# Side-chain requirements of a minibinder against a SmpA/OmlA domain-containing lipoprotein

The target was a lipoprotein SmpA/OmlA domain-containing protein from Xanthomonadaceae, possibly represented here by a single domain. Its binding site combined a largely hydrophobic strand surface with the surrounding helices and loops.

Target sequence: MHRCIGATANAYAAPTAAQLAREMADAVAPSLPMRINQNLTMQTVVAGGNTITYTANFSYTREQMNQVLAQSGKSDAEARAMMRNAAKGGVCAQGPEGRAFVALGGRVRYLYRFVDGSLYETIEVASCD

Starting 63-residue minibinder: DKLLEKARKLLYDGDLKGFKKARKEFFKELEKEPISMAEYLARAGIANVDYIAYKFDEFIKEN

The predicted pose of the binder on its target:
Amino acid sequence: MHRCIGATANAYAAPTAAQLAREMADAVAPSLPMRINQNLTMQTVVAGGNTITYTANFSYTREQMNQVLAQSGKSDAEARAMMRNAAKGGVCAQGPEGRAFVALGGRVRYLYRFVDGSLYETIEVASCD
Amino acid sequence: DKLLEKARKLLYDGDLKGFKKARKEFFKELEKEPISMAEYLARAGIANVDYIAYKFDEFIKEN
């Protein structure tokens, strides 16, 4: 026995990424769904293996987003890239706790859906370099 | 919950310009509370959901 699976039983034992993800989901489950603002609702936070998945719904439709993007002159690809960049920055620059989760093999996934539940974008942060 | 609500209120009251500052203050207040690493990470993740959407909004409104 060289490396124990299941970690130690003492208070300083490092949790696995899967344990952290499950505990993260459990910590916020009683508060969900949660209206974040007039345009955004936090629907679910779900642990699956080493991955914590945050699912949020915009209050608007795909057609409304397409219209706003067209009027702004911004491409859909640029907008999605901005979201991905913000996601990585948010996880990796928030302090050592976010970096520690990812270093343990954790993955942070963000799903953004329209009001009807159809998917706009999936973002995954699995590395902070 | 109380920290997340505080951040949301600061966003609404301070309009989009103040959001980045409010987010920093939210995380500073969070670090002061004796909560588990899992609870800290979960609350930070929810704040990050809001932040990502804020950056999206900032980008599409920019000219």
């Amino acid at each position: 026995m060289h490396r124990c699976i299941g970690a130690t039983a003492n208070a300083y034992a490092a949790p696995t990424a899967a344990q952290l993800a499950r505990e993260m989901a459990d910590a916020v489950a009683p508060s969900l769904p949660m209206r974040i603002n007039q345009n955004l609702t936090m629907q679910t936070v779900v642990a699956g293996g080493n991955t914590i998945t945050y699912t949020a719904n915009f209050s608007y439709t795909r057609e409304q987003m397409n219209q706003v993007l067209a009027q702004s002159g911004k491409s859909d690809a640029e907008a999605r890239a901005m979201m991905r960049n913000a996601a990585k920055g948010g996880v990796c620059a928030q302090g050592p706790e976010g970096r520690a989760f990812v270093a343990l093999g954790g993955r942070v996934r963000y799903l953004y859906r329209f009001v009807d539940g159809s998917l706009y974008e999936t973002i995954e942060v699995a590395s902070c370099d | 919950d109380k920290l997340l609500e505080k951040a949301r209120k600061l966003l609404y009251d301070g309009d989009l310009k103040g959001f980045k500052k409010a987010r920093k203050e939210f995380f500073k207040e969070l670090e002061k509370e004796p909560i588990s690493m899992a609870e800290y990470l979960a609350r930070a993740g929810i704040a990050n959901v809001d932040y990502i959407a804020y950056k999206f909004d900032e980008f599409i409104k920019e000219n």

The starting binder engaged the site mainly through helix 3. The beginning of this helix lay against target L20, M24 and E97, its middle crossed strand residues including I36, Y110 and Y112, and its end reached M65, A79 and M82. All structures and binding effects were computed by a structure prediction model rather than measured. A script chose the replacements, and each variant was built on and compared with the best design so far, termed the incumbent.

## 1. A42L

Binder A42, in helix 3, rested against target M24. Replacing it with leucine sharply reduced predicted binding, and the variant was discarded. No reliable pose emerged, so the cause remained uncertain, but a space suited to a methyl group may have been unable to admit a bulky, branched side chain.

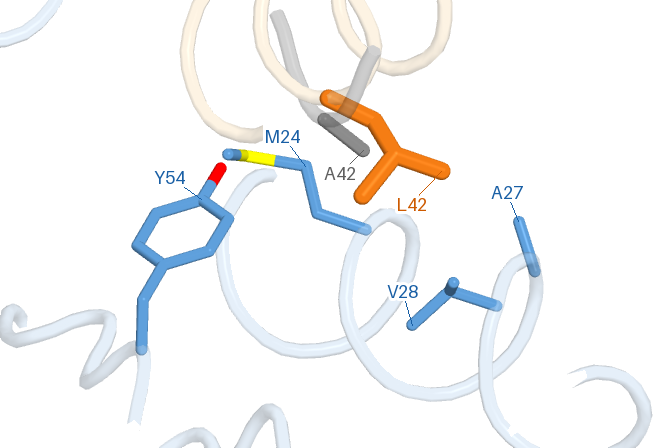
Binder A42L, with the old side chain in gray, the new one in orange, and target M24, A27, V28 and Y54 in blue. Only one of the repeated predictions is pictured each time, with dashes for its possible hydrogen bonds; the text follows the consensus of the predictions, so the two can differ.

## 2. A38S

One turn earlier, binder A38 touched target E23 and M24. Predicted binding was essentially unchanged with serine, and alanine stayed. Serine kept the same partners, suggesting that a small polar group fitted here without adding much.

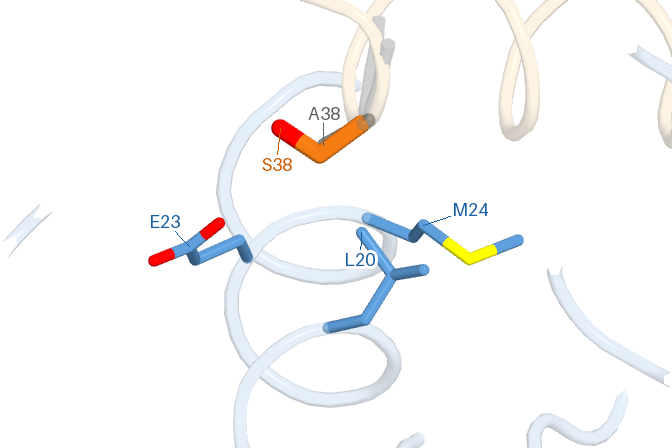
Binder A38S beside target L20, E23 and M24.

## 3. D50S

Binder D50, midway along helix 3, lay against target I36. The calculation neither favored nor disfavored serine, which was not adopted. S50 only grazed target I36 and L40, while binder L41 gained contact with target L20. Any benefit of removing a charge beside a hydrophobic residue may have been offset by poorer packing.

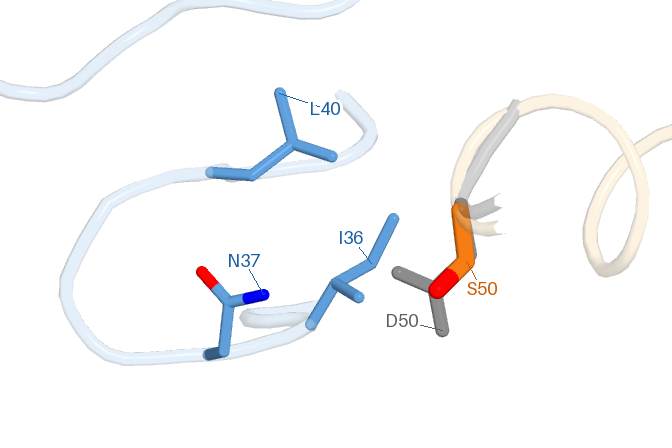
Binder D50S with target I36, N37 and L40.

## 4. M37Q/G45P

Both replacements fell in helix 3, where binder M37 contacted target L20 and E97, and G45 lightly brushed target Y54 and Y110. The pair was strongly disfavored by the calculation and was dropped. The binder could not be placed with confidence. Proline, lacking a backbone amide hydrogen, plausibly disrupted the helix, although its effect could not be separated from that of the polar glutamine.

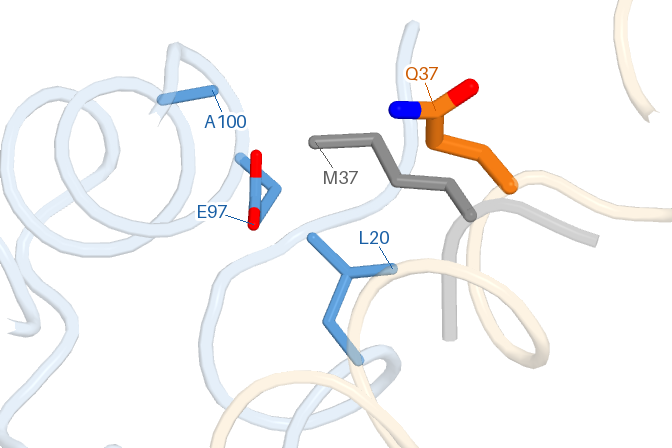
Binder M37Q near target L20, E97 and A100.

## 5. L41G

Glycine replaced binder L41, a helix 3 residue seated against target M24 and E97. This was predicted to impair binding, so leucine remained. G41 made only marginal contact with target M24 and Y54, the pose shifted, and binder A42 moved from target M24 to A27. The loss of hydrophobic bulk probably loosened this end of the helix, perhaps compounded by the flexibility of glycine.

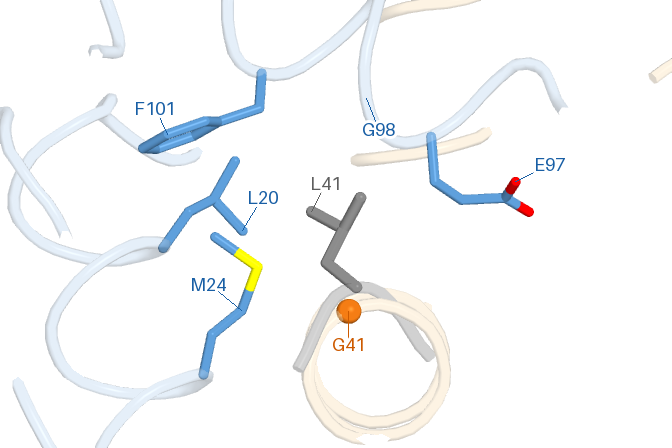
Binder L41G among target L20, M24, E97, G98 and F101.

## 6. F27Y/E31S

In helix 2, binder F27 leaned on target Q94, whereas E31 had no persistent target partner. Predicted binding was improved by the double replacement, which became the incumbent. Y27 scarcely reached Q94, S31 remained unengaged, and binder L41 gained contact with target L20. These contacts did not clearly explain the gain, and neither replacement could be credited alone.

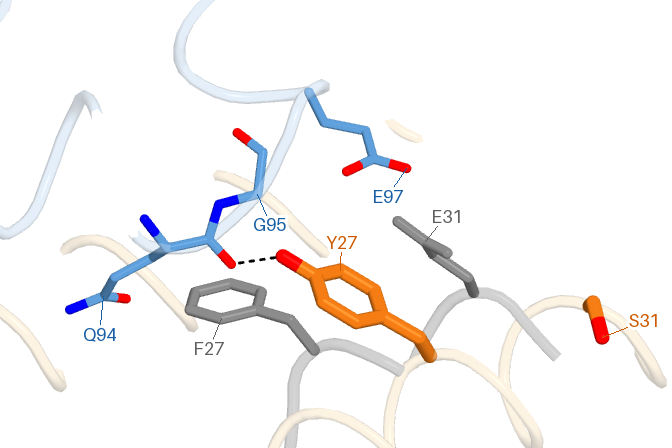
Binder F27Y/E31S with target Q94, G95 and E97, the old binder superimposed on the new pose.

## 7. A53M/E62L

Binder A53, in helix 3, lay just within reach of target L40, F58 and Y112, while E62, in the terminal loop, formed a backbone hydrogen bond to target K74. The replacements were expected to leave affinity about the same and were not retained. M53 packed against the residues that alanine had skimmed, and binder D57 gained a hydrogen bond to target Y60, but L62 lost the bond to K74. Gains and losses may have cancelled.

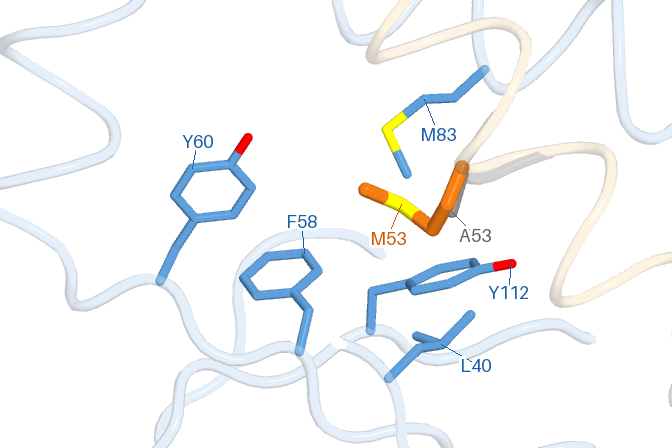
Binder A53M facing target L40, F58, Y60, M83 and Y112.

## 8. D13N

Binder D13, in helix 1, made no lasting contact with the target. Its neutral counterpart asparagine left predicted binding unchanged, and the incumbent stood. N13 likewise found no partner, consistent with a charge that mattered little to the interface.

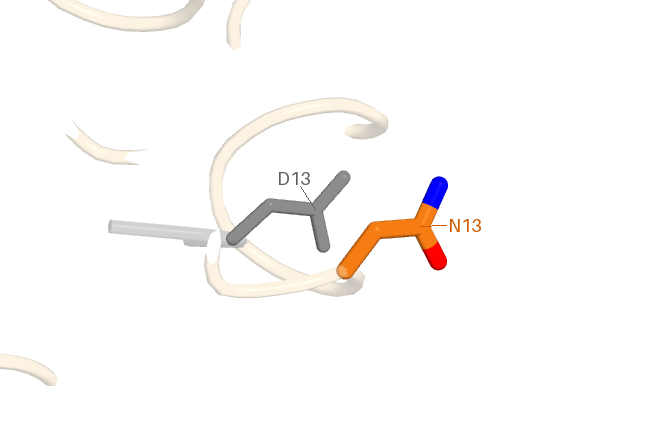
Binder D13N, with no target residue near enough to draw.

## 9. K9Q

Binder K9 was another helix 1 residue without a steady target contact. The calculation was indifferent to glutamine, so lysine was kept. Q9 also stayed clear of the target, which probably explained the tolerance of a different long polar side chain.

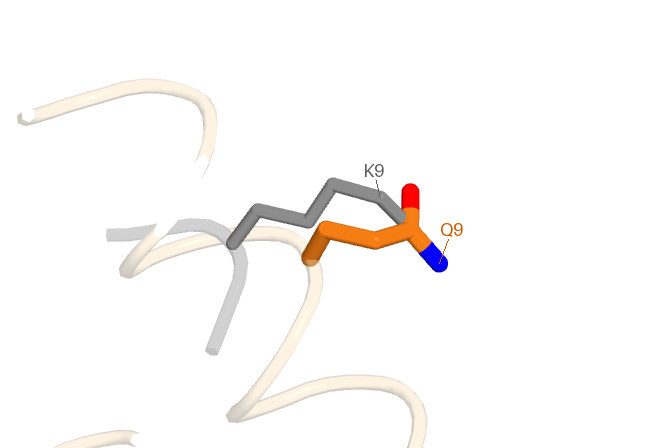
Binder K9Q, with the old binder laid onto the new pose and no target residue close enough to show.

## 10. I52T

Binder I52, in helix 3, nestled among target M83, A86, A87, Y110 and Y112. Threonine was expected to enhance affinity and was carried forward.

T52 retained packing only with M83 and A86. Elsewhere, binder F19 reached target A93, binder Y27 met target E97, and binder L41 formed a backbone hydrogen bond to target Y54, although binder V49 lost its backbone bond to target Y112. The smaller side chain may have let the binder settle more favorably overall, at the cost of local packing.

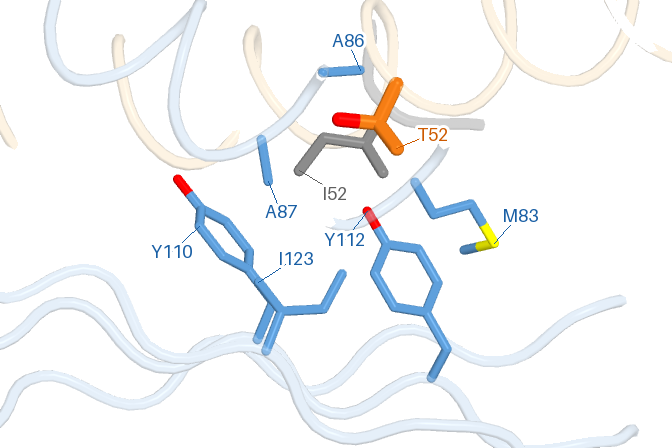
Binder I52T with target M83, A86, A87, Y110, Y112 and I123.

## 11. R23F

From helix 2, binder R23 hydrogen-bonded to the backbone of target A93 and lay along Q94. Phenylalanine was predicted to diminish binding greatly and was rejected. F23 held no stable target contact, and the recently gained interactions of binder Y27 with target E97 and binder L41 with target Y54 disappeared. This pose probably relied on the reach and hydrogen-bond donors of arginine, which a phenyl ring could not supply.

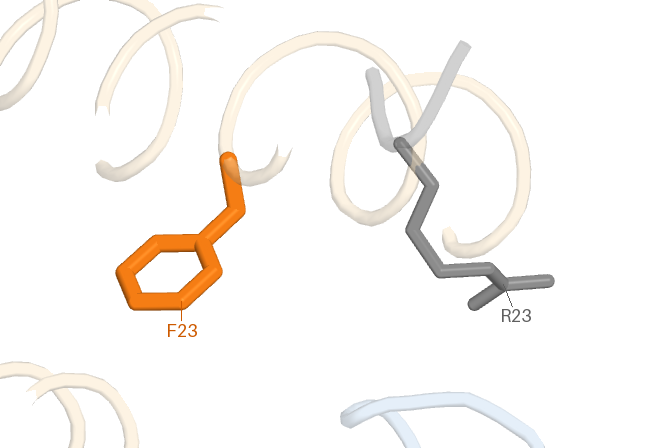
Binder R23F, with the old binder overlaid on the new pose and no target residue within drawing range.

## 12. L41Y

In the incumbent, binder L41 contacted target L20, M24 and G98, besides its backbone bond to Y54. Predicted binding was much reduced with tyrosine, and leucine again remained. Y41 touched target L20, M24, E97 and A100 but lost the Y54 bond, while binder L11, F19 and R43 parted from target G90, A93 and V28, respectively. Taken with L41G, this suggested a need for intermediate hydrophobic bulk, with glycine underfilling the space and tyrosine unseating other contacts.

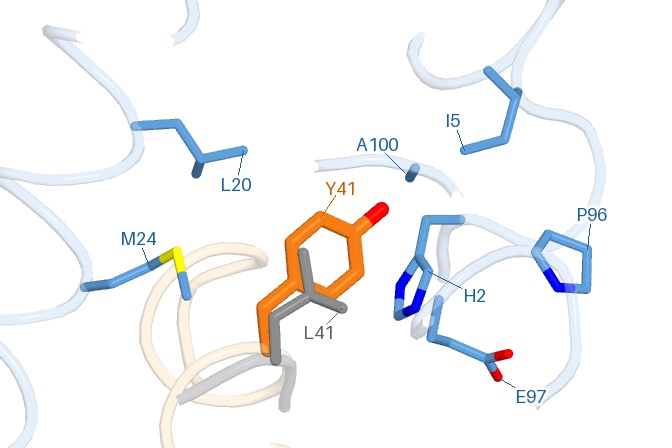
Binder L41Y amid target residues including L20, M24, P96, E97 and A100.

## 13. L4Y

Binder L4, near the start of helix 1, touched target M34. The calculation heavily disfavored tyrosine, leaving the incumbent in place. Y4 had no consistent partner, and binder contacts with target G90, A93 and V28 were lost. New hydrogen bonds, including one from binder R8 to the backbone of target I36, apparently did not compensate. The rigid ring may have fitted poorly where leucine had met methionine.

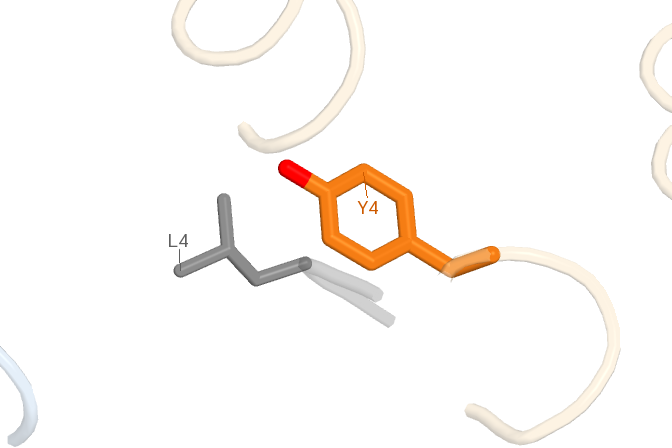
Binder L4Y, with the old binder superimposed on the new pose and no target residue near enough to include.

## 14. D50M

Binder D50 now lay against target I36 and hydrogen-bonded to target N37. Methionine was predicted to boost binding substantially, and this variant became the incumbent.

M50 kept the I36 contact without the hydrogen bond, and the pose shifted. Binder R8 came to lie on target M34 and I36 and bonded to the backbone of R35, while binder L11, F19 and R23 gave up their packing on target G90, A93 and Q94. Serine had made no difference here, albeit in an earlier background, so charge removal alone seemed an insufficient explanation. A long nonpolar side chain probably suited I36 better and helped helix 1 settle against the strand.

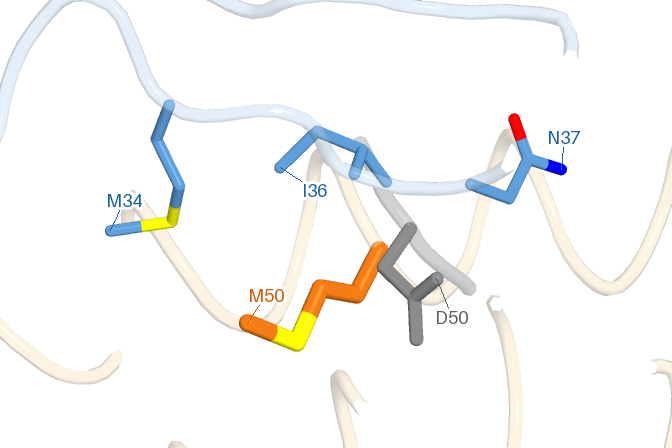
Binder D50M alongside target M34, I36 and N37.

## 15. Y40L/F59L

These aromatic residues occupied opposite ends of helix 3. Binder Y40 bonded to the backbone of target Q94 and touched E97, while binder F59 contacted target K74, E78, A79 and M82. Predicted binding was about the same with both leucines, which were not adopted. Binder L40 kept only E97, and L59 kept K74 and A79. New packing of binder N48 on target Y110 and binder A53 on target L40 may have balanced the losses.

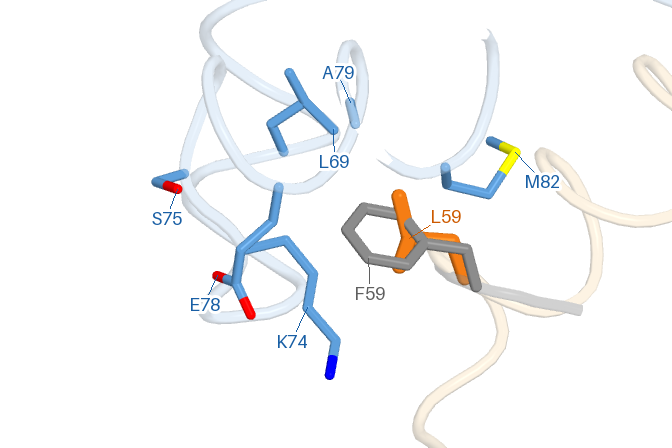
Binder F59L with target L69, K74, S75, E78, A79 and M82.

## 16. Y40L

Binder Y40, the partner of target Q94 and E97, was next replaced alone. No appreciable change in affinity was predicted, and tyrosine stayed. Leucine again retained E97 without the hydrogen bond, the new contacts of binder N48 and A53 recurred, and binder F59 reached target L69. Together with the preceding variant, this implied that neither aromatic ring was essential when leucine took its place.

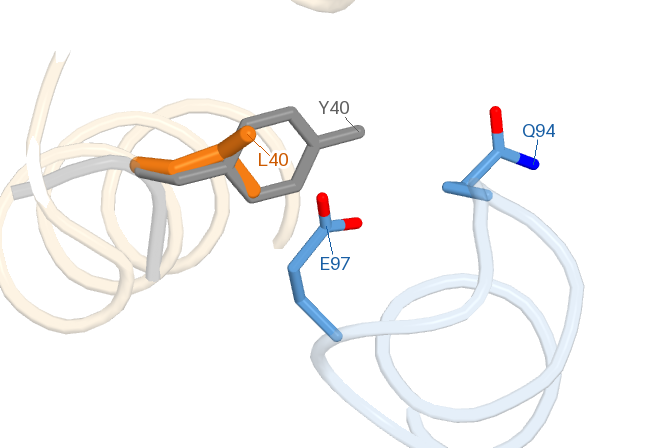
Binder Y40L next to target Q94 and E97.

## 17. A38S/F56I

Binder A38 touched target E23, while F56, late in helix 3, sat among target F58, Y60, M65, L69 and M82. The calculation showed no preference for this variant, so the incumbent was retained. S38 added a hydrogen bond to E23, and I56 contacted a narrower patch of target F58, M82 and M83. The bond may have offset lost packing, or both replacements may have been nearly neutral, as A38S had been earlier.

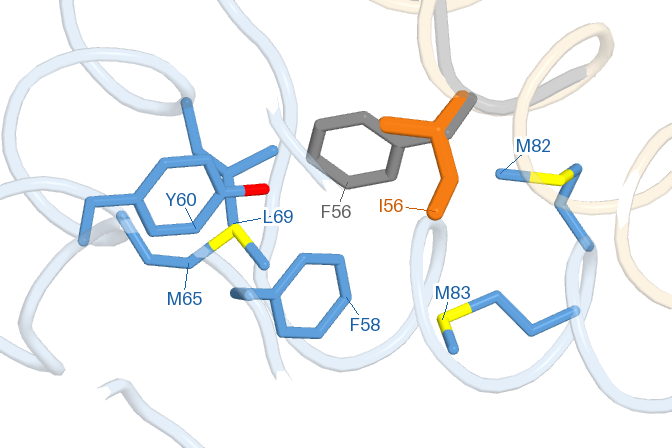
Binder F56I among target F58, Y60, M65, L69, M82 and M83.

## 18. Y12M/V49I

Binder Y12, in helix 1, lay along target R35, N37 and Q38, and binder V49, in helix 3, met target I36, M42 and Y110. Predicted binding was effectively unchanged, and neither replacement was kept. M12 and I49 preserved the same partners, suggesting that packing mattered more at these positions than exact side-chain identity.

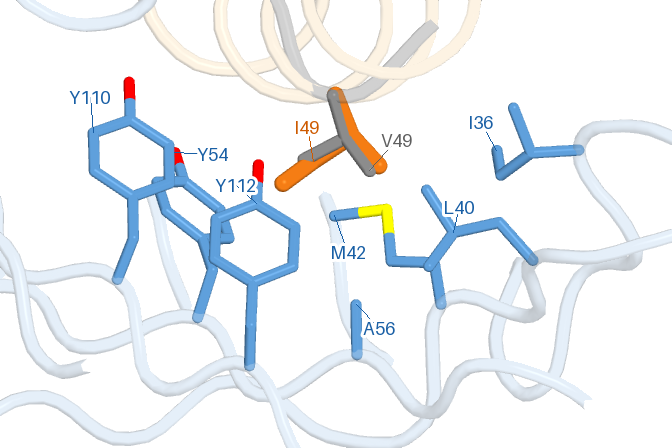
Binder V49I with target I36, L40, M42, Y54, A56, Y110 and Y112.

## The final design and the preferences of the site

The best design was variant 14, which carried F27Y/E31S/D50M/I52T and was predicted to bind far better than the starting binder.

Final sequence: DKLLEKARKLLYDGDLKGFKKARKEFYKELSKEPISMAEYLARAGIANVMYTAYKFDEFIKEN

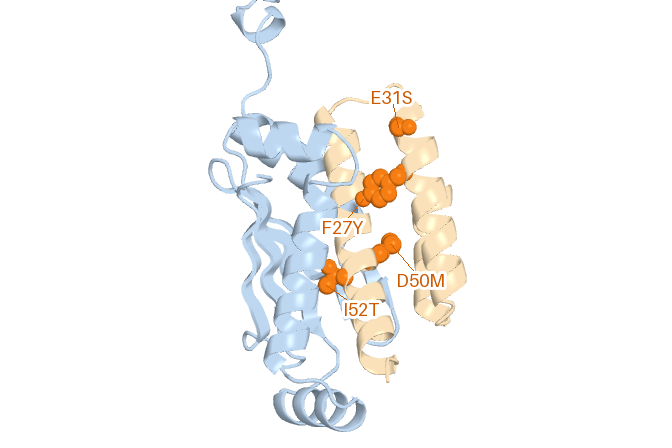
The final complex, with the target in pale blue, the binder in pale orange, and side chains differing from the start as orange spheres.

Helix 3 carried most of the confidently modelled interface. Binder M37, L41 and A42 covered the patch around target L20, M24 and F101; binder I46, V49 and M50 lay over target M34, I36 and M42; and binder F56 and F59 surrounded target M82. Hydrogen bonds joined binder N48, T52 and D57 to target Y110, Y112 and N37, respectively, and binder E62 formed a salt bridge with target K74. From helix 1, binder R8, L11 and Y12 lined target M34 to Q38.

Overall, the predictions favored side chains matched in size to their surroundings: alanine at binder position 42, a medium aliphatic residue such as leucine at 41, a long nonpolar methionine at 50, and a compact, hydroxyl-bearing threonine at 52. Y27 and S31 were favored as a pair, while the replacements tried at 9, 12, 13, 38, 40, 49, 53, 56, 59 and 62, several only in pairs, were tolerated without gain. The predictions argued against leucine at 42, glycine or tyrosine at 41, and glutamine at 37 combined with a mid-helix proline at 45. In the pose preceding D50M, they also strongly disfavored aromatic replacements of L4 and R23, indicating that contacts outside the main binding helix deserved care as well.